Interviewer: The target is a LytTR family transcriptional regulator from an unclassified Sphingobacterium, possibly just one domain: MILSQANDCHLALVDIPNGNQPLKLLPSDFIFAKSMDNYCMIYFRKDGMVKKQMVRITLSRLSELLNTRSIHRCHRSFLVNFEKILVKEGNAQGFLLRFADTEDCAVISRSALESVRPYLSD

The starting design is an 88-residue minibinder: DDDEDRIYDIMFDIMKDIQRRLDELARDDEELREEATEELDAFFYRIIDGYDPELRRRLLANPDLIEEAAEELIERFREKLEARRARR

Backbone model:
Amino acid sequence: MILSQANDCHLALVDIPNGNQPLKLLPSDFIFAKSMDNYCMIYFRKDGMVKKQMVRITLSRLSELLNTRSIHRCHRSFLVNFEKILVKEGNAQGFLLRFADTEDCAVISRSALESVRPYLSD
Amino acid sequence: DDDEDRIYDIMFDIMKDIQRRLDELARDDEELREEATEELDAFFYRIIDGYDPELRRRLLANPDLIEEAAEELIERFREKLEARRARR
């Protein structure tokens, strides 16, 4: 019991279920995810490069597993690590978010802006 | 490897399209909606989740097979709808 809990306290890796090959990553390596229904495309850093992987998981469940102060839902289809935002571009729909080493983007919706404003840096 | 990223990009877009097309075909028929969900999950498992690792290797060599498999799925579902309507 005690040794098992101590080992869990030293491990920051999160297991994201993906059938027979779960995706294991540190929350600090998570960049963002986009979703459709029960599937997410997860963008993360591995070996210095940005990788992506499609996983059968809801965005809500993914957010629960990552459970990290910098990671927030900011659109019905996006979950974002706000510490990884490189550029934010305002428009009528909200903000377009760009990240280092990938051309794929995320969005903050207008309806989510007030709730995530404290995590946006200027 | 960019091939894996390309497969994931193709798969994400194709599954969005499949879901939209199946929802249109199923409309308010609860039984057909359940079947559509099962077909989408089976498609995912066969290609992405590694359910058939040999198929995955073939798809890495020829990603266009994913689009062909998607069209076959849609055609099978359309045939189920036609068969149900013919029985009425």
């Amino acid at each position: 019991m005690i040794l098992s809990q101590a080992n869990d306290c030293h491990l920051a890796l999160v297991d994201i279920p993906n059938g027979n090959q779960p995706l294991k990553l540190l929350p600090s390596d998570f960049i963002f995810a986009k979703s459709m229904d029960n599937y997410c495309m997860i963008y993360f850093r591995k070996d210095g490069m940005v990788k992506k992987q499609m996983v059968r998981i809801t965005l809500s469940r993914l957010s629960e597993l990552l459970n990290t102060r910098s990671i927030h839902r900011c659109h019905r289809s996006f979950l974002v690590n706000f510490e990884k935002i490189l550029v934010k571009e305002g428009n009528a729909q909200g903000f377009l978010l760009r990240f280092a080493d990938t051309e794929d983007c995320a969005v903050i919706s207008r309806s989510a802006l007030e709730s995530v404003r404290p995590y946006l840096s200027d | 490897d960019d091939d894996e990223d390309r497969i994931y990009d193709i798969m994400f877009d194709i599954m969005k399209d499949i879901q939209r097309r199946l929802d249109e075909l199923a409309r308010d028929d609860e039984e057909l909606r359940e079947e559509a969900t099962e077909e989408l999950d089976a498609f995912f498992y066969r290609i992405i989740d590694g359910y058939d690792p040999e198929l995955r290797r073939r798809l890495l060599a020829n990603p266009d097979l994913i689009e062909e498999a998607a069209e076959e799925l849609i055609e099978r579902f359309r045939e189920k709808l036609e068969a149900r309507r013919a029985r009425r």

Where do they meet?

Designer: Binder helices 1 and 2 cover target strands bearing M36, Y39, M41 and M54, with the positively charged K52 and R56 alongside. All structures and binding effects here are computational predictions, not measurements.

Interviewer: The first trial is F12→M + K16→F, in helix 1. What happens?

Designer: Predicted affinity decreases sharply. In the baseline, F12 rests against target K34, S35, M36, M41 and M54, and K16 against M36. The variant has no reliable placement, so neither mutation can be singled out.

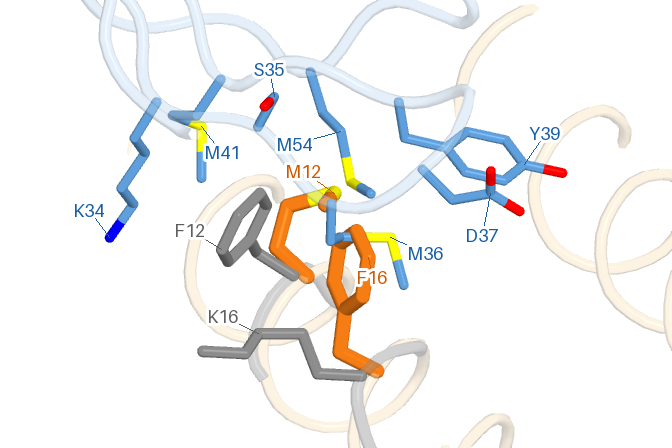
F12→M + K16→F overlaid on the baseline pose near target M36, M41 and M54, with old side chains gray, new ones orange and target residues blue. Throughout, dashed lines are the polar contacts of just the one model drawn; the discussion ignores those that don't recur across predictions.

Interviewer: And F44→I + Y45→G, in helix 2?

Designer: That scores far below the baseline. F44 covers target Y39, M54, V55 and R56, whereas isoleucine reaches only Y39. Glycine gives up Y45's packing on target R56 and may loosen the helix. New contacts farther along apparently don't compensate.

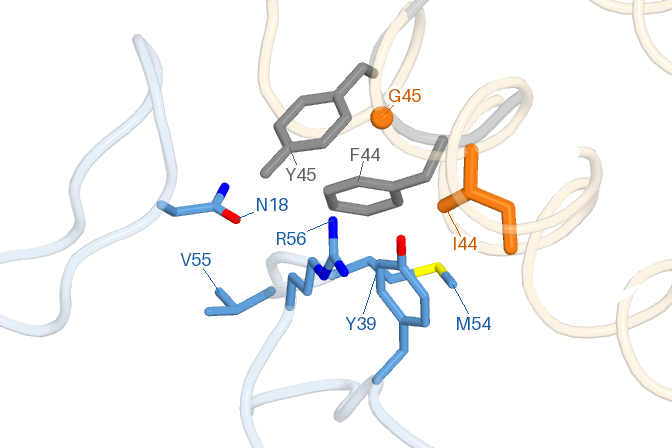
F44→I + Y45→G beside target Y39, M54, V55 and R56.

Interviewer: What about F12→N + D49→H?

Designer: It is predicted to bind much more weakly, with no trustworthy pose. D49 only grazes the target's N18–N20 loop, so I suspect the replacement of F12's broad, nonpolar ring by a small amide.

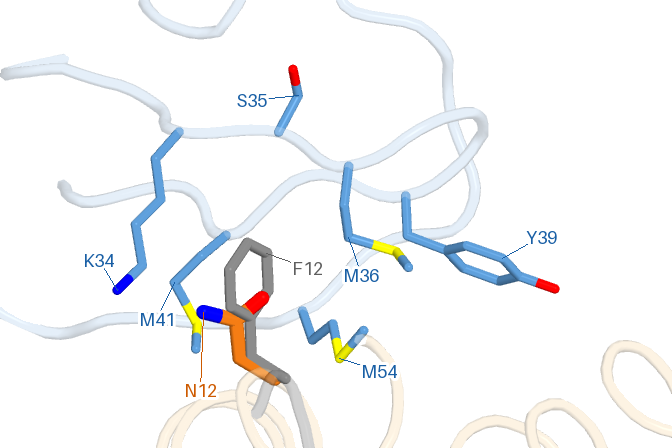
F12→N overlaid on the baseline pose near target M36, M41 and M54.

Interviewer: How does T37→R + Y45→D fare?

Designer: Predicted affinity increases, and this becomes the baseline. Y45's packing against target R56 gives way to a salt bridge from aspartate, although binder M11 and L40 lose some packing. Binder position 37 makes no lasting contact either way, so the charge pair is the likelier cause.

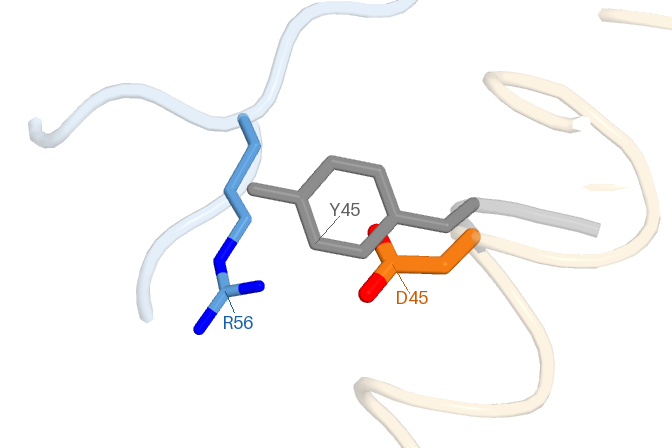
Y45→D beside target R56.

Interviewer: Next, F44→Y + D49→L?

Designer: The pair is expected to enhance affinity, and both carry forward. Tyrosine retains packing on target Y39, M54 and R56, and adds hydrogen bonds to N18 and the M54 backbone. L49 lies against target Q21, where aspartate only skimmed the loop, and the backbones of L49 and I48 bond to N20 and Q21 respectively. Either mutation could be responsible.

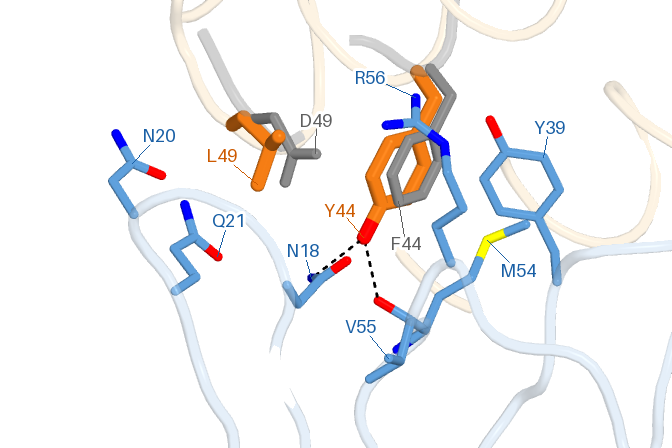
F44→Y + D49→L among target N18, N20, Q21, Y39, M54 and R56.

Interviewer: What of D17→S + R56→G, at the binder's own position 56?

Designer: Predicted affinity is about unchanged, so the baseline stays. Position 17 has no persistent target contact, and binder R56, in helix 3, merely brushes target Q21. There seems little to lose.

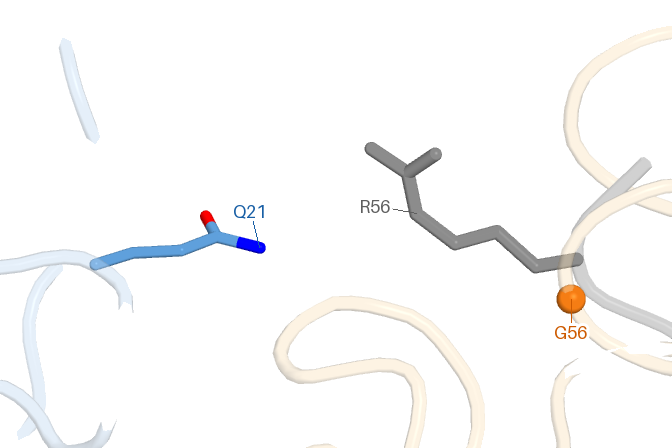
Binder R56→G near target Q21.

Interviewer: And Q19→M + G50→P?

Designer: This is expected to hurt. Methionine packs on target M36 but forfeits Q19's hydrogen bond to D37. Proline stays off the target, yet may strain the binder's loop: the neighbouring backbone bonds from I48 and L49 disappear.

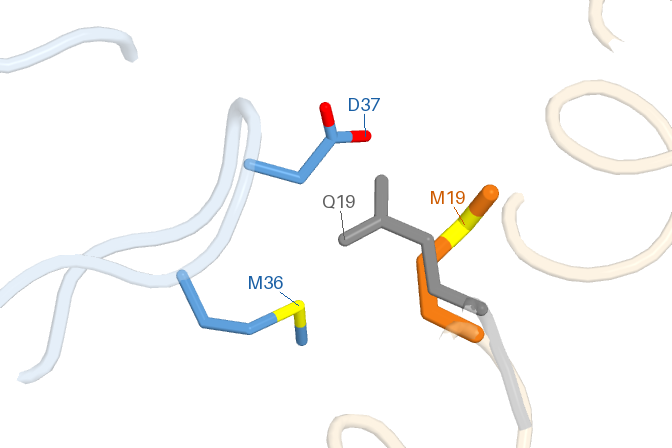
Q19→M beside target M36 and D37.

Interviewer: What does L40→F + R84→H do?

Designer: It is predicted to bind more weakly. L40 hardly reaches the target, while phenylalanine presses on Y39 and M54. However, binder M15 loses target M54 and Q19 loses its bond to D37, suggesting crowding. Position 84, in helix 4, stays clear of the interface.

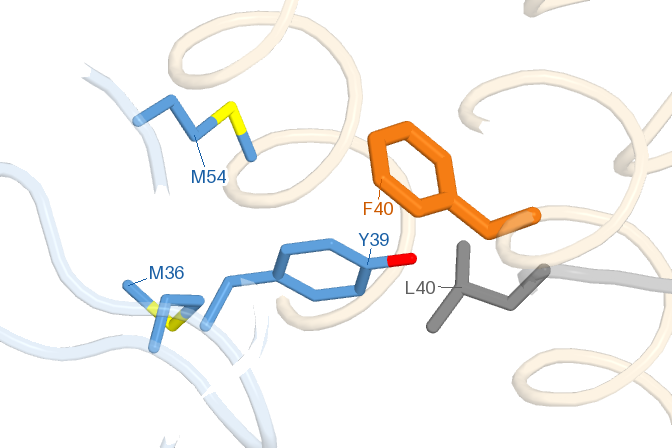
L40→F near target M36, Y39 and M54.

Interviewer: How about D2→S + I48→F?

Designer: The variant scores below the baseline. F48 keeps the backbone bond to target Q21 and gains M54, as does binder M11, but L49 comes off Q21. Serine drops a faint contact with target K51. These mixed changes don't clearly explain the result.

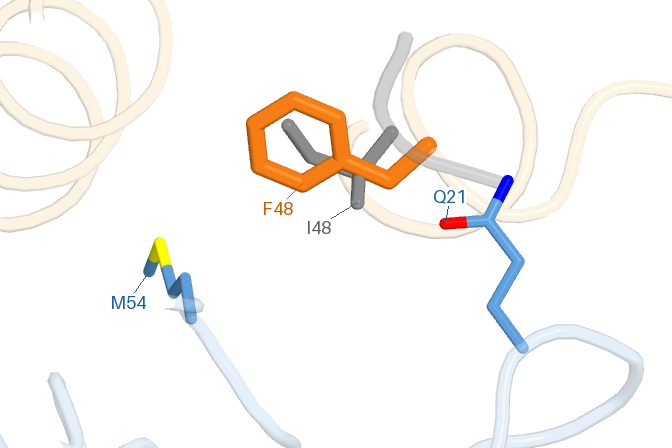
I48→F beside target Q21 and M54.

Interviewer: Take M15→A + D45→Y.

Designer: Predicted affinity falls steeply, and no dependable pose emerges. Alanine is too short to replace M15 against target M36, Y39 and M54, and tyrosine cannot form D45's salt bridge. The starting design docks with Y45, which casts suspicion on the alanine.

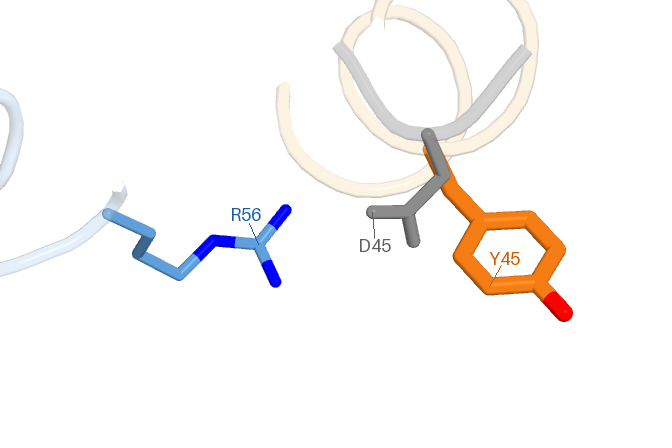
D45→Y overlaid on the baseline pose beside target R56.

Interviewer: And Y8→L + F12→R?

Designer: These are expected to reduce affinity greatly, leaving the placement uncertain. Y8 normally lies across target M41, K52, Q53 and M54. Both rings go at once, and arginine brings charge to a methionine-rich patch that probably suits it poorly.

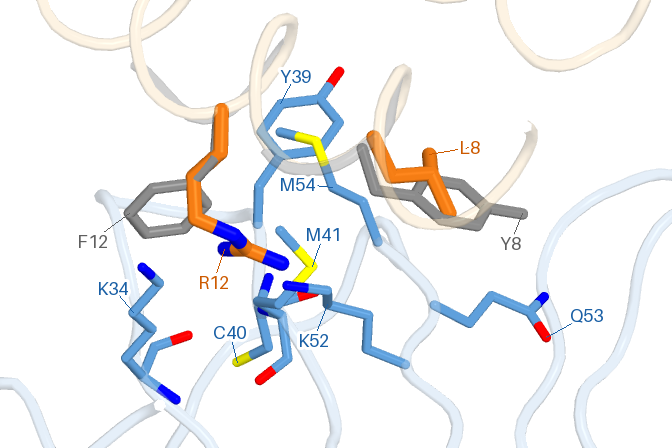
Y8→L + F12→R overlaid on the baseline pose near target K34, M41, K52 and M54.

Interviewer: What comes of F12→E + K16→F?

Designer: It scores far below the baseline. The binder shifts: glutamate leaves F12's patch and just grazes target D37, while F16 lacks K16's contact with M36. Burying an acid among methionines is probably costly, though F16 may contribute.

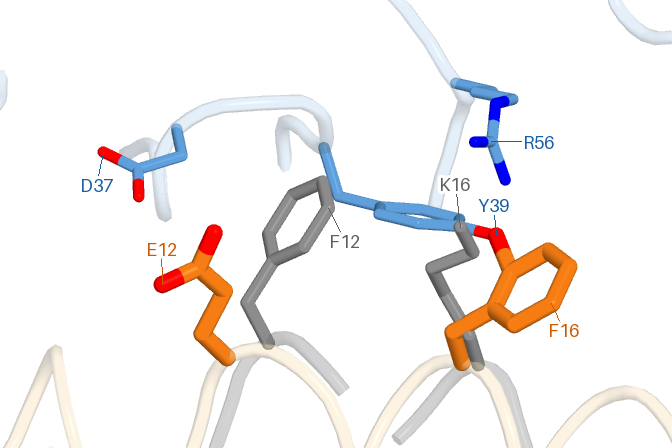
F12→E + K16→F near target D37, Y39 and R56, with the baseline binder overlaid on the new pose.

Interviewer: Then Y8→N + Q19→N?

Designer: Weaker binding is predicted. N8 keeps target M41 and bonds to the K52 backbone, but loses the rest of tyrosine's packing. N19, one carbon shorter than glutamine, touches target M36 instead of bonding to D37. Both losses could matter.

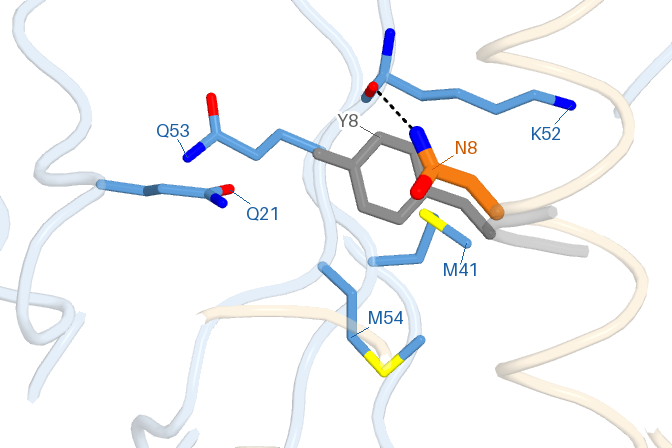
Y8→N beside target M41, K52, Q53 and M54.

Interviewer: What about D9→N + M15→K?

Designer: That is expected to hurt badly. The binder docks differently, with K15 pairing with target D37 rather than filling methionine's nonpolar site. Neutral N9 escapes D9's proximity to the like-charged target D104, but also loses the salt bridge to K52.

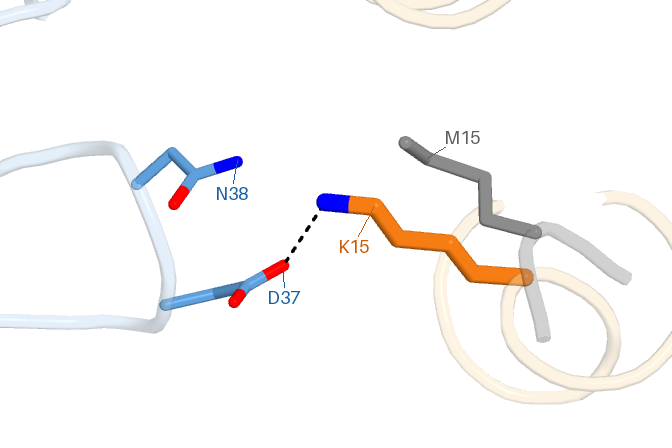
M15→K near target D37 and N38, with the baseline binder overlaid on the new pose.

Interviewer: And Y8→F + Y44→M?

Designer: Predicted affinity decreases markedly. F8 keeps most of Y8's packing but misses target K52. M44 still touches Y39 and M54, yet loses R56 and both of tyrosine's hydrogen bonds, and binder D41's contacts rearrange. I would guess position 44 matters more.

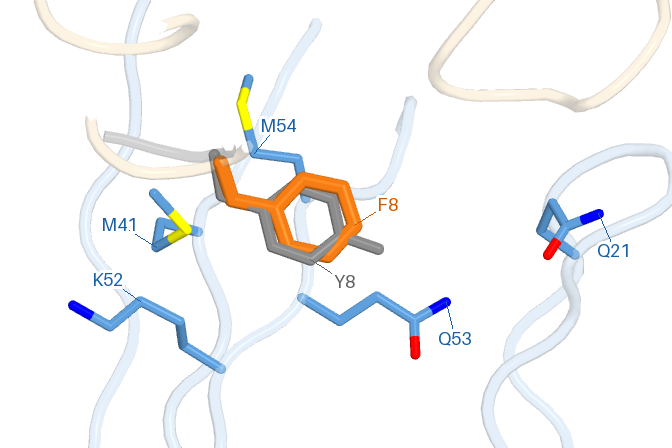
Y8→F beside target M41, K52, Q53 and M54.

Interviewer: How does D41→W + I48→S turn out?

Designer: Far weaker binding is predicted, without a credible pose. D41 hydrogen-bonds to target Y39 and forms a salt bridge with R56, an arrangement bulky, neutral tryptophan cannot reproduce. I48 bonds through its backbone, but serine might still unsettle that end of the helix.

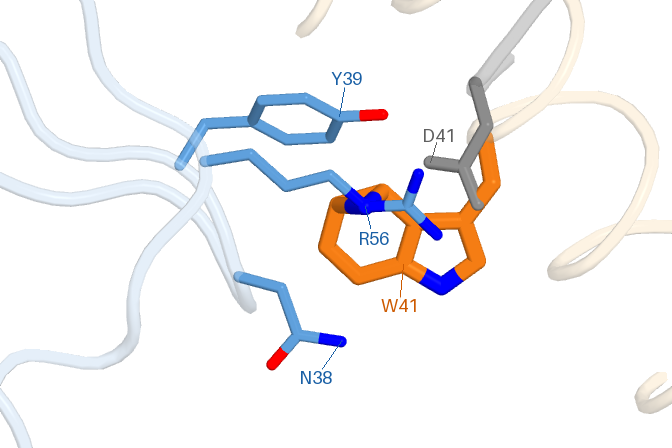
D41→W near target N38, Y39 and R56.

Interviewer: And Y8→W + D45→E?

Designer: It scores below the baseline. Tryptophan keeps Y8's partners and adds a bond to the target K52 backbone, while glutamate preserves the salt bridge to R56. Binder L49 loses target Q21, but the contacts otherwise offer little explanation.

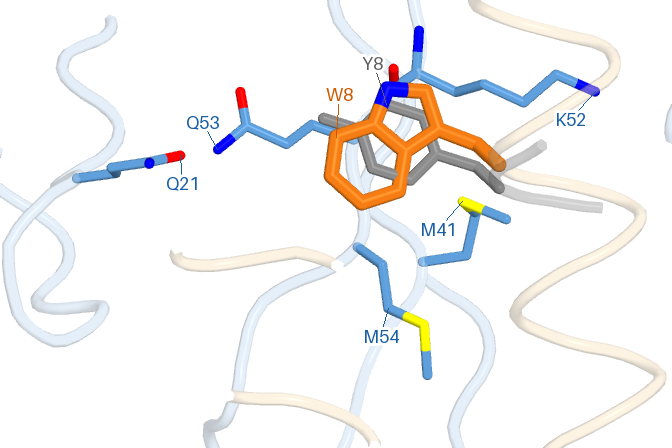
Y8→W beside target M41, K52, Q53 and M54.

Interviewer: Which design is best overall?

Designer: The one carrying T37→R + F44→Y + Y45→D + D49→L. It is predicted to bind far more tightly than the start, and its modelled interface is confident: DDDEDRIYDIMFDIMKDIQRRLDELARDDEELREEAREELDAFYDRIILGYDPELRRRLLANPDLIEEAAEELIERFREKLEARRARR

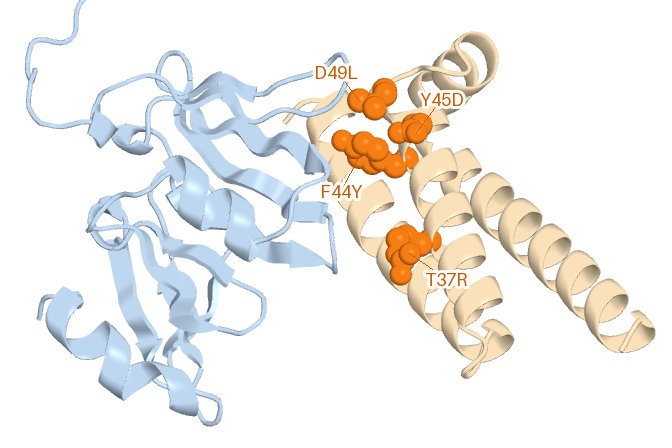
The final complex, with the target pale blue, the binder pale orange and side chains that differ from the start as orange spheres.

Interviewer: So what does this target want from a binder?

Designer: The predictions favor a nonpolar centre, with binder Y8, F12 and M15 covering the target's methionines and Y39. Around it they favor acids facing positive charges: D9 at target K52, and D41 and D45 at target R56. Tyrosine at binder position 44 supplies both packing and hydrogen bonds, Q19 reaches target D37, and I48 and L49 hold the N20–Q21 loop through their backbones, helped by leucine's packing.

Because the mutations come in pairs, individual preferences remain inferences. Still, the predictions argue against charged or small side chains at binder positions 12 and 15, losing the ring at 44, extra bulk at 40, 41 or 48, and proline at 50.